Editing a nanobody against a Trichoplax thioredoxin domain

A tyrosine set between two aspartates marks the site, on a loop flanked by strand and helix in thioredoxin domain-containing protein 17 from Trichoplax. Every structure and binding effect here was predicted by computer, and none was measured.

Target, possibly one domain of the protein: MARLAVVGLKELLQVIAENKSRYTTIFVKYYGDYDDHGLSWCPDCVKAEPIIDKIFSELKDNVLLVSCAVGDRPKWKDQENEFRKHEIIQLKSIPTLIEWGTVRYFT

Starting nanobody: EVQLVESGGGLVQPGGSLRLSCAASGGTFSFFGIGWFRQAPGKEREFVAAIVEGGVYLAYADSVKGRFTISADNSKNTAYLQMNSLKPEDTAVYYCAKEEYNSYGDWGQGTLVTVSS

Structure prediction before any mutation:
């Protein structure tokens, strides 16, 4: 199982395009940015981390987890956030963990 | 549990440079962050720099921005703090710590940096 981290939508789409043929399954974790002390502003994201880590510790080597930062607190609270407004992603909350390419969530 | 060992401290003249190392054992860097802190005699420990989320996020205290650079070498399981343009006020014991789940822990033993003419 492999992990990559990206910031923002452009990097997310690029990394998925570069890796879609290399992995059977790609998951995306959407979460809030880290602050000036290397600490997350998002308490729900922090609470979810041990659970997510446990899930992925049990997965096969052909799985990719992409951690995608969606903004600092002001940027996430802005309803114009690019992840909230994206016609397919339509992100409602963080943290969100989703399997990329599942048609039910993106069509 | 991760064990962290700092090295690279020493005596340097103002304006000089040092590179500190934080070697990790008992764990893999790609699963946790590293922060650097320092404590001068009679003062509280203060944040210096951090590298988190697999190296994607870097954070610096205002007092060291532009002078210090944090990095990591995953093949050596080691984080680095490059300290340039050192000043007497940078004199302190420097510690590295593991960042995991929004908490710093598993502190190293420290390495002394003295900046004196």
């Amino acid at each position: 199982m492999a992990r990559l981290a990206v910031v923002g939508l452009k990097e997310l789409l690029q990394v998925i395009a570069e890796n879609k043929s290399r992995y059977t399954t790609i998951f995306v974790k959407y979460y809030g940015d880290y602050d000036d002390h290397g600490l997350s502003w998002c308490p729900d994201c922090v609470k979810a981390e041990p659970i997510i880590d446990k899930i992925f510790s049990e997965l096969k080597d052909n799985v990719l987890l992409v951690s995608c930062a969606v903004g600092d607190r002001p940027k996430w609270k802005d309803q114009e956030n690019e992840f909230r407004k994206h016609e397919i992603i339509q992100l409602k909350s963080i943290p969100t963990l989703i399997e990329w390419g599942t048609v039910r969530y993106f069509t | 549990e991760v064990q962290l060992v700092e090295s690279g401290g020493g005596l340097v003249q103002p304006g000089g440079s040092l590179r500190l190392s934080c070697a990790a054992s008992g764990g893999t860097f790609s699963f946790f962050g590293i922060g650097w802190f320092r404590q001068a005699p009679g003062k509280e420990r203060e944040f210096v720099a951090a590298i988190v989320e697999g190296g994607v996020y870097l954070a610096y205290a205002d007092s060291v921005k532009g002078r210090f650079t944090i990095s990591a070498d995953n093949s050596k399981n080691t984080a680095y703090l490059q300290m340039n343009s050192l000043k007497p006020e940078d004199t302190a014991v420097y510690y590295c710590a593991k960042e995991e789940y929004n908490s710093y822990g598993d502190w190293g033993q420290g390495t002394l940096v003295t900046v004196s003419s």

Numbering runs sequentially along each chain, not by an antibody scheme. Initially, the binder's CDR2 lay against the target's strands and loop, CDR3 spanned the loop and a helix, and framework Phe47 rested on target His37. Each round edited the reference, meaning the best design so far.

Round 1. Changing binder tyrosine 57 to proline and tyrosine 101 to methionine was predicted to weaken binding. Tyr57 had hydrogen-bonded to target Asp33 amid the aromatic Tyr31 and Tyr34, and Tyr101 to target Asp53. Neither new side chain could donate such a bond, but the variant could not be placed reliably, leaving the cause uncertain.

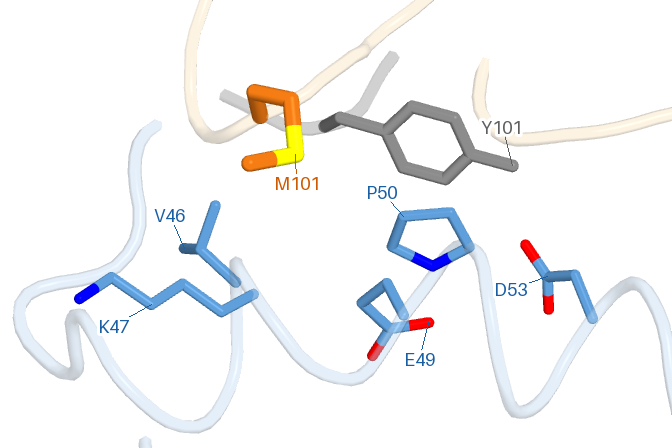
Tyrosine 101 to methionine near target Glu49, Pro50 and Asp53, with the old side chain gray, the new one orange and target residues blue. These views use one predicted model apiece and draw its polar contacts as dashes; the text goes by what most predictions agree on, which may be fewer bonds.

Round 2. With glutamate 53 to glycine and asparagine 102 to tryptophan, the binder was less likely to bind, by the model. Glu53 had formed a salt bridge with target Lys29 and hydrogen bonds with Tyr34 and Ser67, while Asn102 bonded to the target's Ser40 backbone. No dependable pose emerged; the missing carboxylate or the bulky indole could have been responsible.

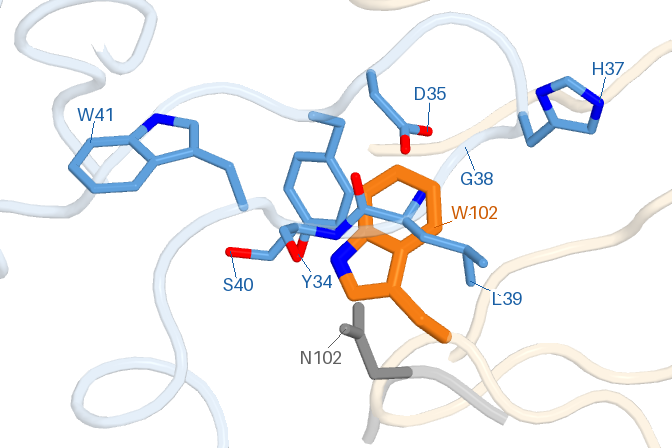
Asparagine 102 to tryptophan, overlaid on the earlier pose beside target Leu39, Ser40 and Trp41.

Round 3. Alanine 50 to glutamate was expected to reduce affinity. Binder Ala50 had only grazed target His37 and Gly38. The variant's placement was uncertain, but a longer, negative side chain may have fitted poorly beside this aspartate-rich loop.

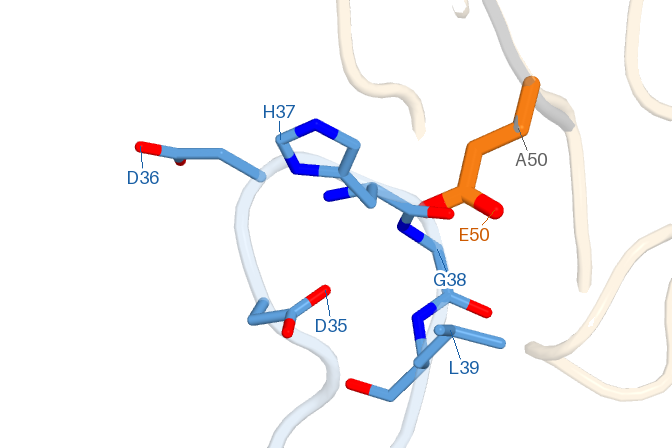
Alanine 50 to glutamate, overlaid on the earlier pose near target Asp36, His37 and Gly38.

Round 4. Tyrosine 101 to glycine was predicted to strengthen binding and became the reference. The ring's contacts with target Glu49, Pro50 and Asp53 gave way to a backbone-to-backbone hydrogen bond with Ser40. Binder Glu53 gained a salt bridge to target Arg3, while Phe31 left Arg3, Tyr57 left Ala69 and Asn102 lost its Ser40 bond. Removing the ring apparently let the binder settle differently.

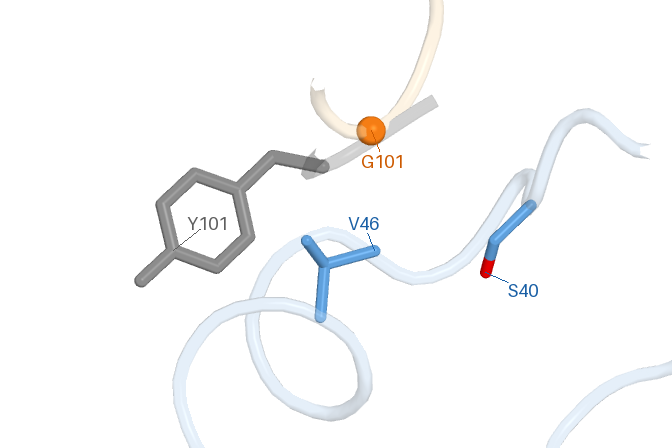
Tyrosine 101 to glycine near target Ser40 and Val46, with the old binder overlaid on the new pose.

Round 5. Glutamate 53 to histidine, paired with glycine 101 to leucine, was expected to reduce affinity sharply. Although close to the like-charged target Glu49, binder Glu53 had bridged Arg3 and Lys29, which a mostly neutral histidine could not do. Leucine may also have crowded the approach to target Ser40. Without a trustworthy pose, both explanations remained inferences.

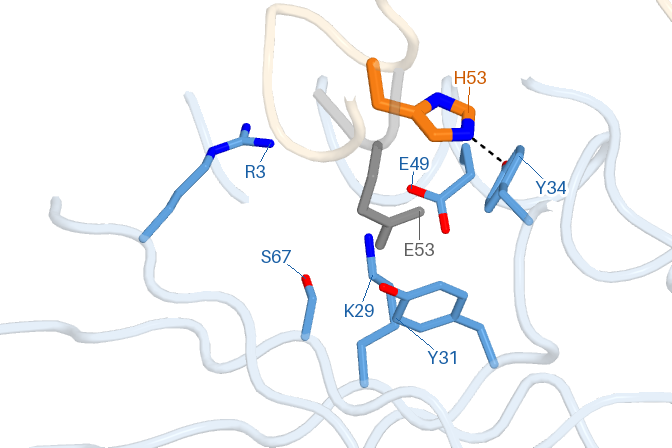
Glutamate 53 to histidine among target Arg3, Lys29, Tyr34 and Ser67.

Round 6. Phenylalanine 32 to tyrosine and tyrosine 104 to aspartate left the binder far less likely to bind, by the model. Phe32 had merely brushed target Asp53, whereas Tyr104 had leaned on Leu39 and hydrogen-bonded to the His37 backbone. A short, charged aspartate seemed a poor substitute, though the pose was unresolved and neither edit was tested alone.

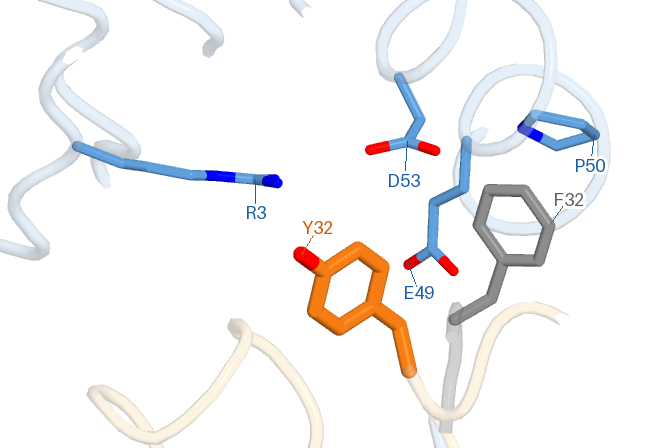
Phenylalanine 32 to tyrosine, overlaid on the earlier pose near target Glu49, Pro50 and Asp53.

Round 7. Alanine 59 to arginine and glutamate 100 to glutamine were together expected to enhance affinity, and both were carried forward. Where alanine had hardly reached the target loop, Arg59 lay against Asp36 and hydrogen-bonded to the backbone of Tyr34 and Asp35. Gln100, like the glutamate, only skimmed target Val46, and binder Tyr57 gained contact with Val7. Both edits made the binder less negative, which may have suited this acidic surface.

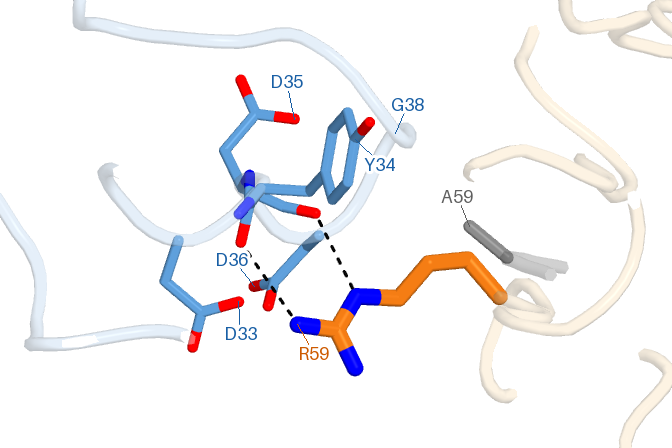
Alanine 59 to arginine beside target Tyr34, Asp35 and Asp36.

Round 8. Phenylalanine 31 to tyrosine was predicted to strengthen binding, giving a new reference. The binder's ring already rested on target Asp53; as tyrosine, it also hydrogen-bonded to that residue and met Pro50. A ring with a polar tip plausibly suited a helix offering both proline and carboxylate.

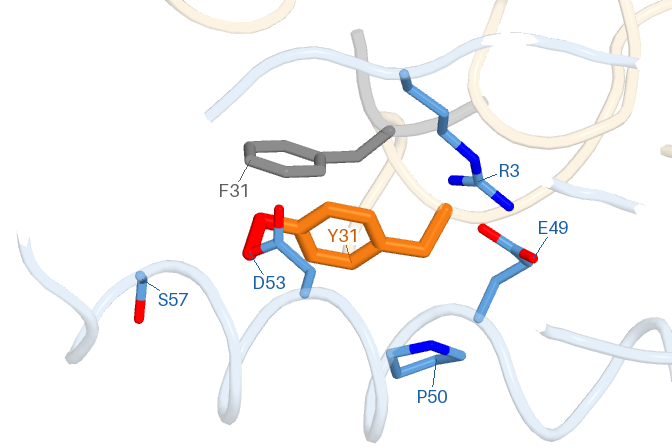
Phenylalanine 31 to tyrosine near target Pro50 and Asp53.

Round 9. After glutamate 99 to asparagine, the binder was less likely to bind, by the model. Glu99 had lain against target Leu39 and bonded to the Ser40 backbone; the shorter Asn99 bonded to the Gly38 backbone instead. Binder Phe32 gained contacts, but Tyr31 lost its bond to target Asp53, Val56 left Arg3 and Asn102 left Pro43. Glutamate's reach and carboxylate probably matched Ser40 better.

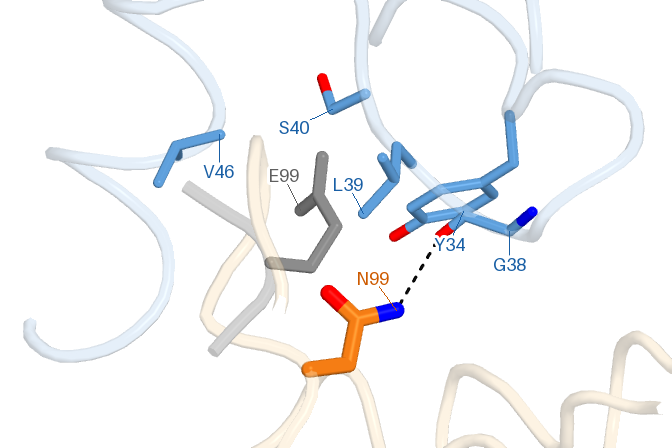
Glutamate 99 to asparagine beside target Gly38, Leu39 and Ser40.

Round 10. Binding was predicted to weaken greatly with tyrosine 31 to serine and glycine 54 to tryptophan. Ser31 still hydrogen-bonded to target Asp53 but traded Pro50 for Glu49. Trp54 pressed against target Arg3 and Asp53, where glycine had made little contact. Despite new polar contacts elsewhere, binder Asn102 left Pro43 and Tyr104 lost its bond to Gly38, suggesting that the binder had shifted.

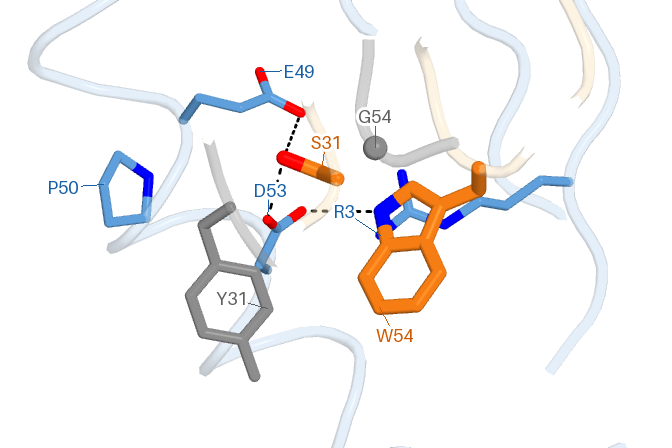
Tyrosine 31 to serine and glycine 54 to tryptophan near target Arg3, Glu49, Pro50 and Asp53.

Round 11. Tyrosine 57 to lysine, with arginine 59 back to alanine, was expected to enhance affinity, and this pair became the reference. Lys57 replaced the ring's packing on target Ala5 and Tyr34, and its hydrogen bond to Asp33, with a salt bridge to Asp33. Ala59 rested on target His37, giving up arginine's contacts with Asp35 and Asp36. A positive charge thus still faced the acidic loop, perhaps from a better position.

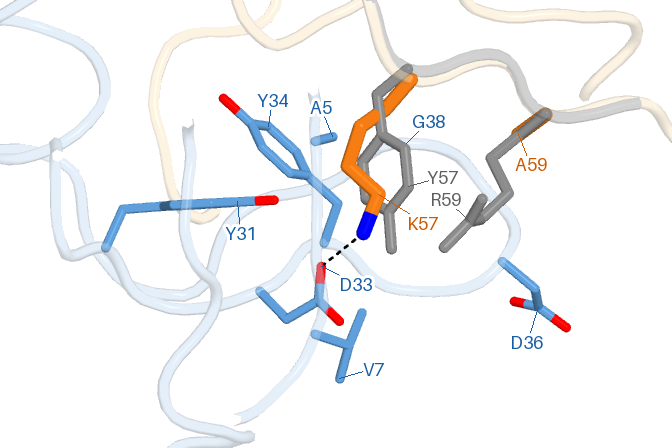
Tyrosine 57 to lysine and arginine 59 to alanine near target Asp33, Tyr34 and Asp36.

Round 12. Glycine 54 to methionine made the binder much less likely to bind, by the model. Like the earlier tryptophan, Met54 lodged against target Arg3 and Asp53. Binder Gly101 regained a backbone bond to Ser40, but Glu99 lost its own, and Glu53 lost the Arg3 salt bridge. This single edit suggested that bulk at 54 displaced more valuable interactions.

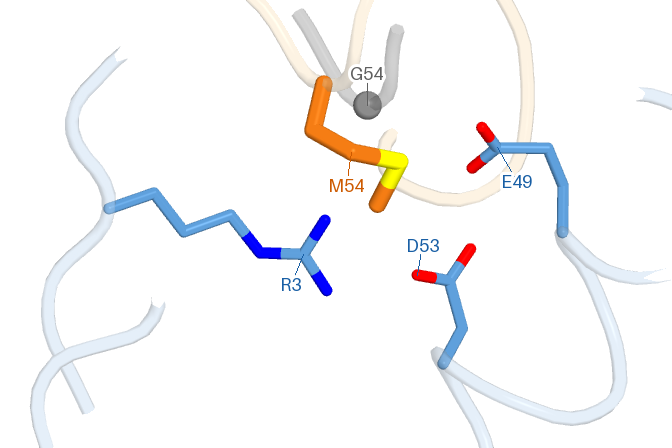
Glycine 54 to methionine near target Arg3, Glu49 and Asp53.

Round 13. A large drop in affinity was expected from asparagine 102 to tyrosine and tyrosine 104 to alanine. Asn102 had touched target Pro43 and shared a backbone bond with Ser40; Tyr104 had covered Leu39 and bonded to the His37 and Gly38 backbone. Alanine could not reproduce that reach, and a ring at 102 may have been too large, but no reliable pose was available to tell.

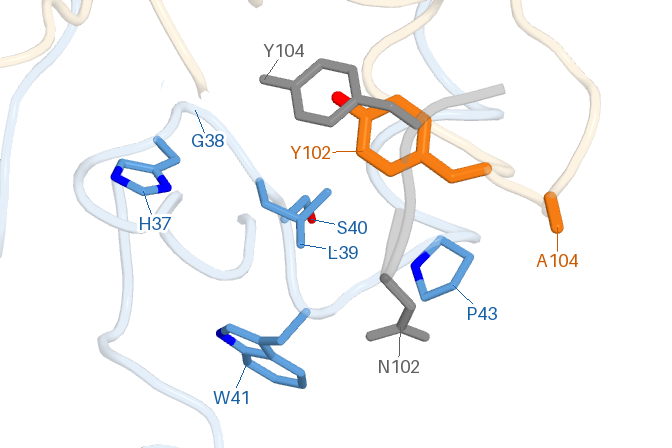
Asparagine 102 to tyrosine and tyrosine 104 to alanine, overlaid on the earlier pose along target His37 to Pro43.

Round 14. Serine 30 to proline and glycine 101 to valine were predicted to weaken binding markedly. Position 30 stayed at the fringe of target Asp53. Val101 made fuller contact with target Pro43 and Val46 than glycine had, yet binder Glu99 and Asn102 both lost their Ser40 bonds, despite gains elsewhere. Valine may have pushed CDR3 off the loop, though proline could have contributed.

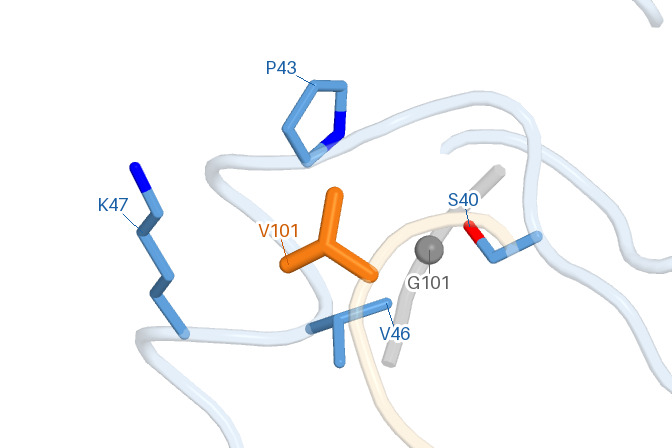
Glycine 101 to valine near target Ser40, Pro43 and Val46.

Round 15. Glutamate 99 to methionine with serine 103 to aspartate was expected to reduce affinity substantially. Met99 kept contact with target Tyr34 and Leu39 and added Gly38, but lacked the Ser40 hydrogen bond. Asp103, like serine, scarcely met Leu39. Binder Asn102 and Tyr104 also lost bonds to Ser40 and Gly38, so nonpolar packing seemingly could not replace the polar network.

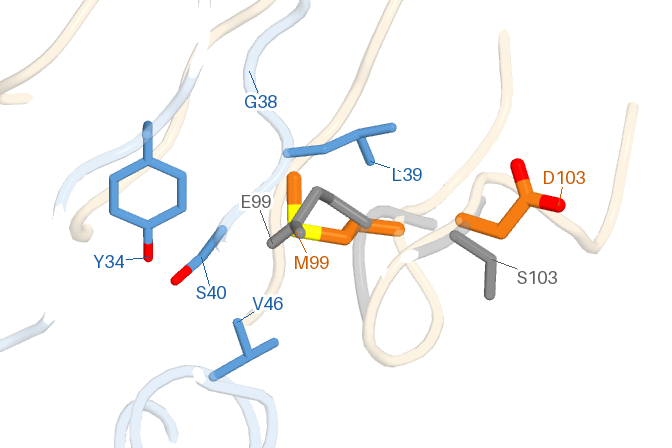
Glutamate 99 to methionine and serine 103 to aspartate near target Tyr34, Leu39 and Ser40.

Round 16. By the model, alanine 50 to histidine and valine 52 to leucine made binding far less likely. Ala50 had sat just off target His37 and Gly38, and Val52 against Tyr34 and Gly38. Both edits added bulk facing the loop, so crowding was plausible, although the variant's position remained uncertain.

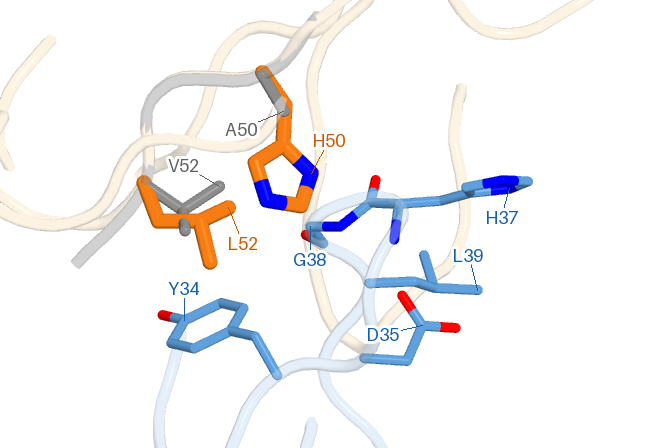
Valine 52 to leucine and alanine 50 to histidine, overlaid on the earlier pose near target Tyr34, His37 and Gly38.

Round 17. Tyrosine 104 to histidine was predicted to weaken binding severely, and it yielded no dependable pose. The shorter ring probably could not both cover target Leu39 and reach the His37 and Gly38 backbone. This isolated edit supported a role for Tyr104 in rounds 6 and 13.

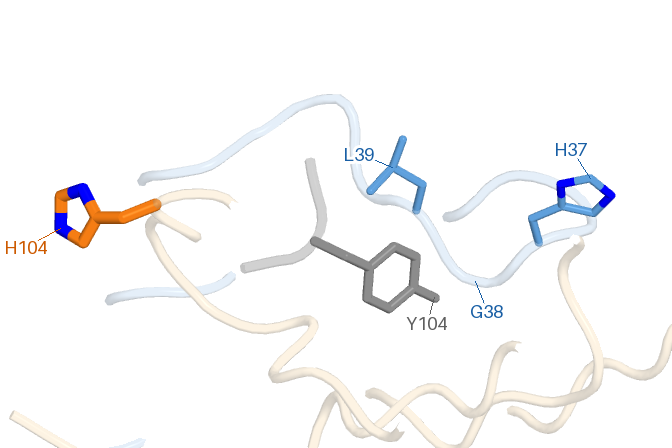
Tyrosine 104 to histidine, overlaid on the earlier pose beside target His37, Gly38 and Leu39.

The best design overall came from round 11 and differed from the start by Tyr31, Lys57, Gln100 and Gly101. Its interface was modelled with confidence, and it was predicted to bind far more strongly than the starting nanobody.

Final nanobody: EVQLVESGGGLVQPGGSLRLSCAASGGTFSYFGIGWFRQAPGKEREFVAAIVEGGVKLAYADSVKGRFTISADNSKNTAYLQMNSLKPEDTAVYYCAKEQGNSYGDWGQGTLVTVSS

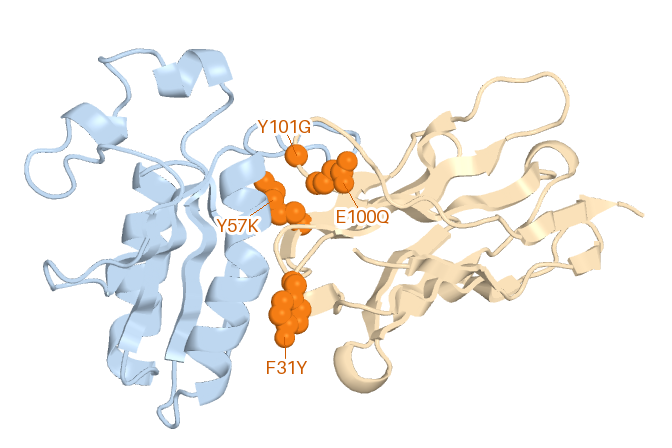
The final complex, with the target pale blue, the binder pale orange and side chains that differ from the start as orange spheres.

The predictions favored a binder that gripped the backbone of the target's His37 to Ser40 loop, using glutamate at 99, asparagine at 102 and tyrosine at 104. They also favored matched charges, with binder Glu53 against target Arg3 and Lys29, and Lys57 against Asp33. Binder Tyr31 supplied a ring for target Pro50 and Asp53, while Phe47 and Ala59 met His37, Val52 met Tyr34 and Val56 lay on the first strand. The support for positions 52, 53, 57 and 102 came only from paired edits.

Small residues were equally part of the predicted fit: alanine at 50 and glycine at 54 and 101. The changes to avoid were added bulk at those positions and the loss of polar reach at 99 or 104, since extra packing did not compensate when hydrogen bonds to the loop were lost.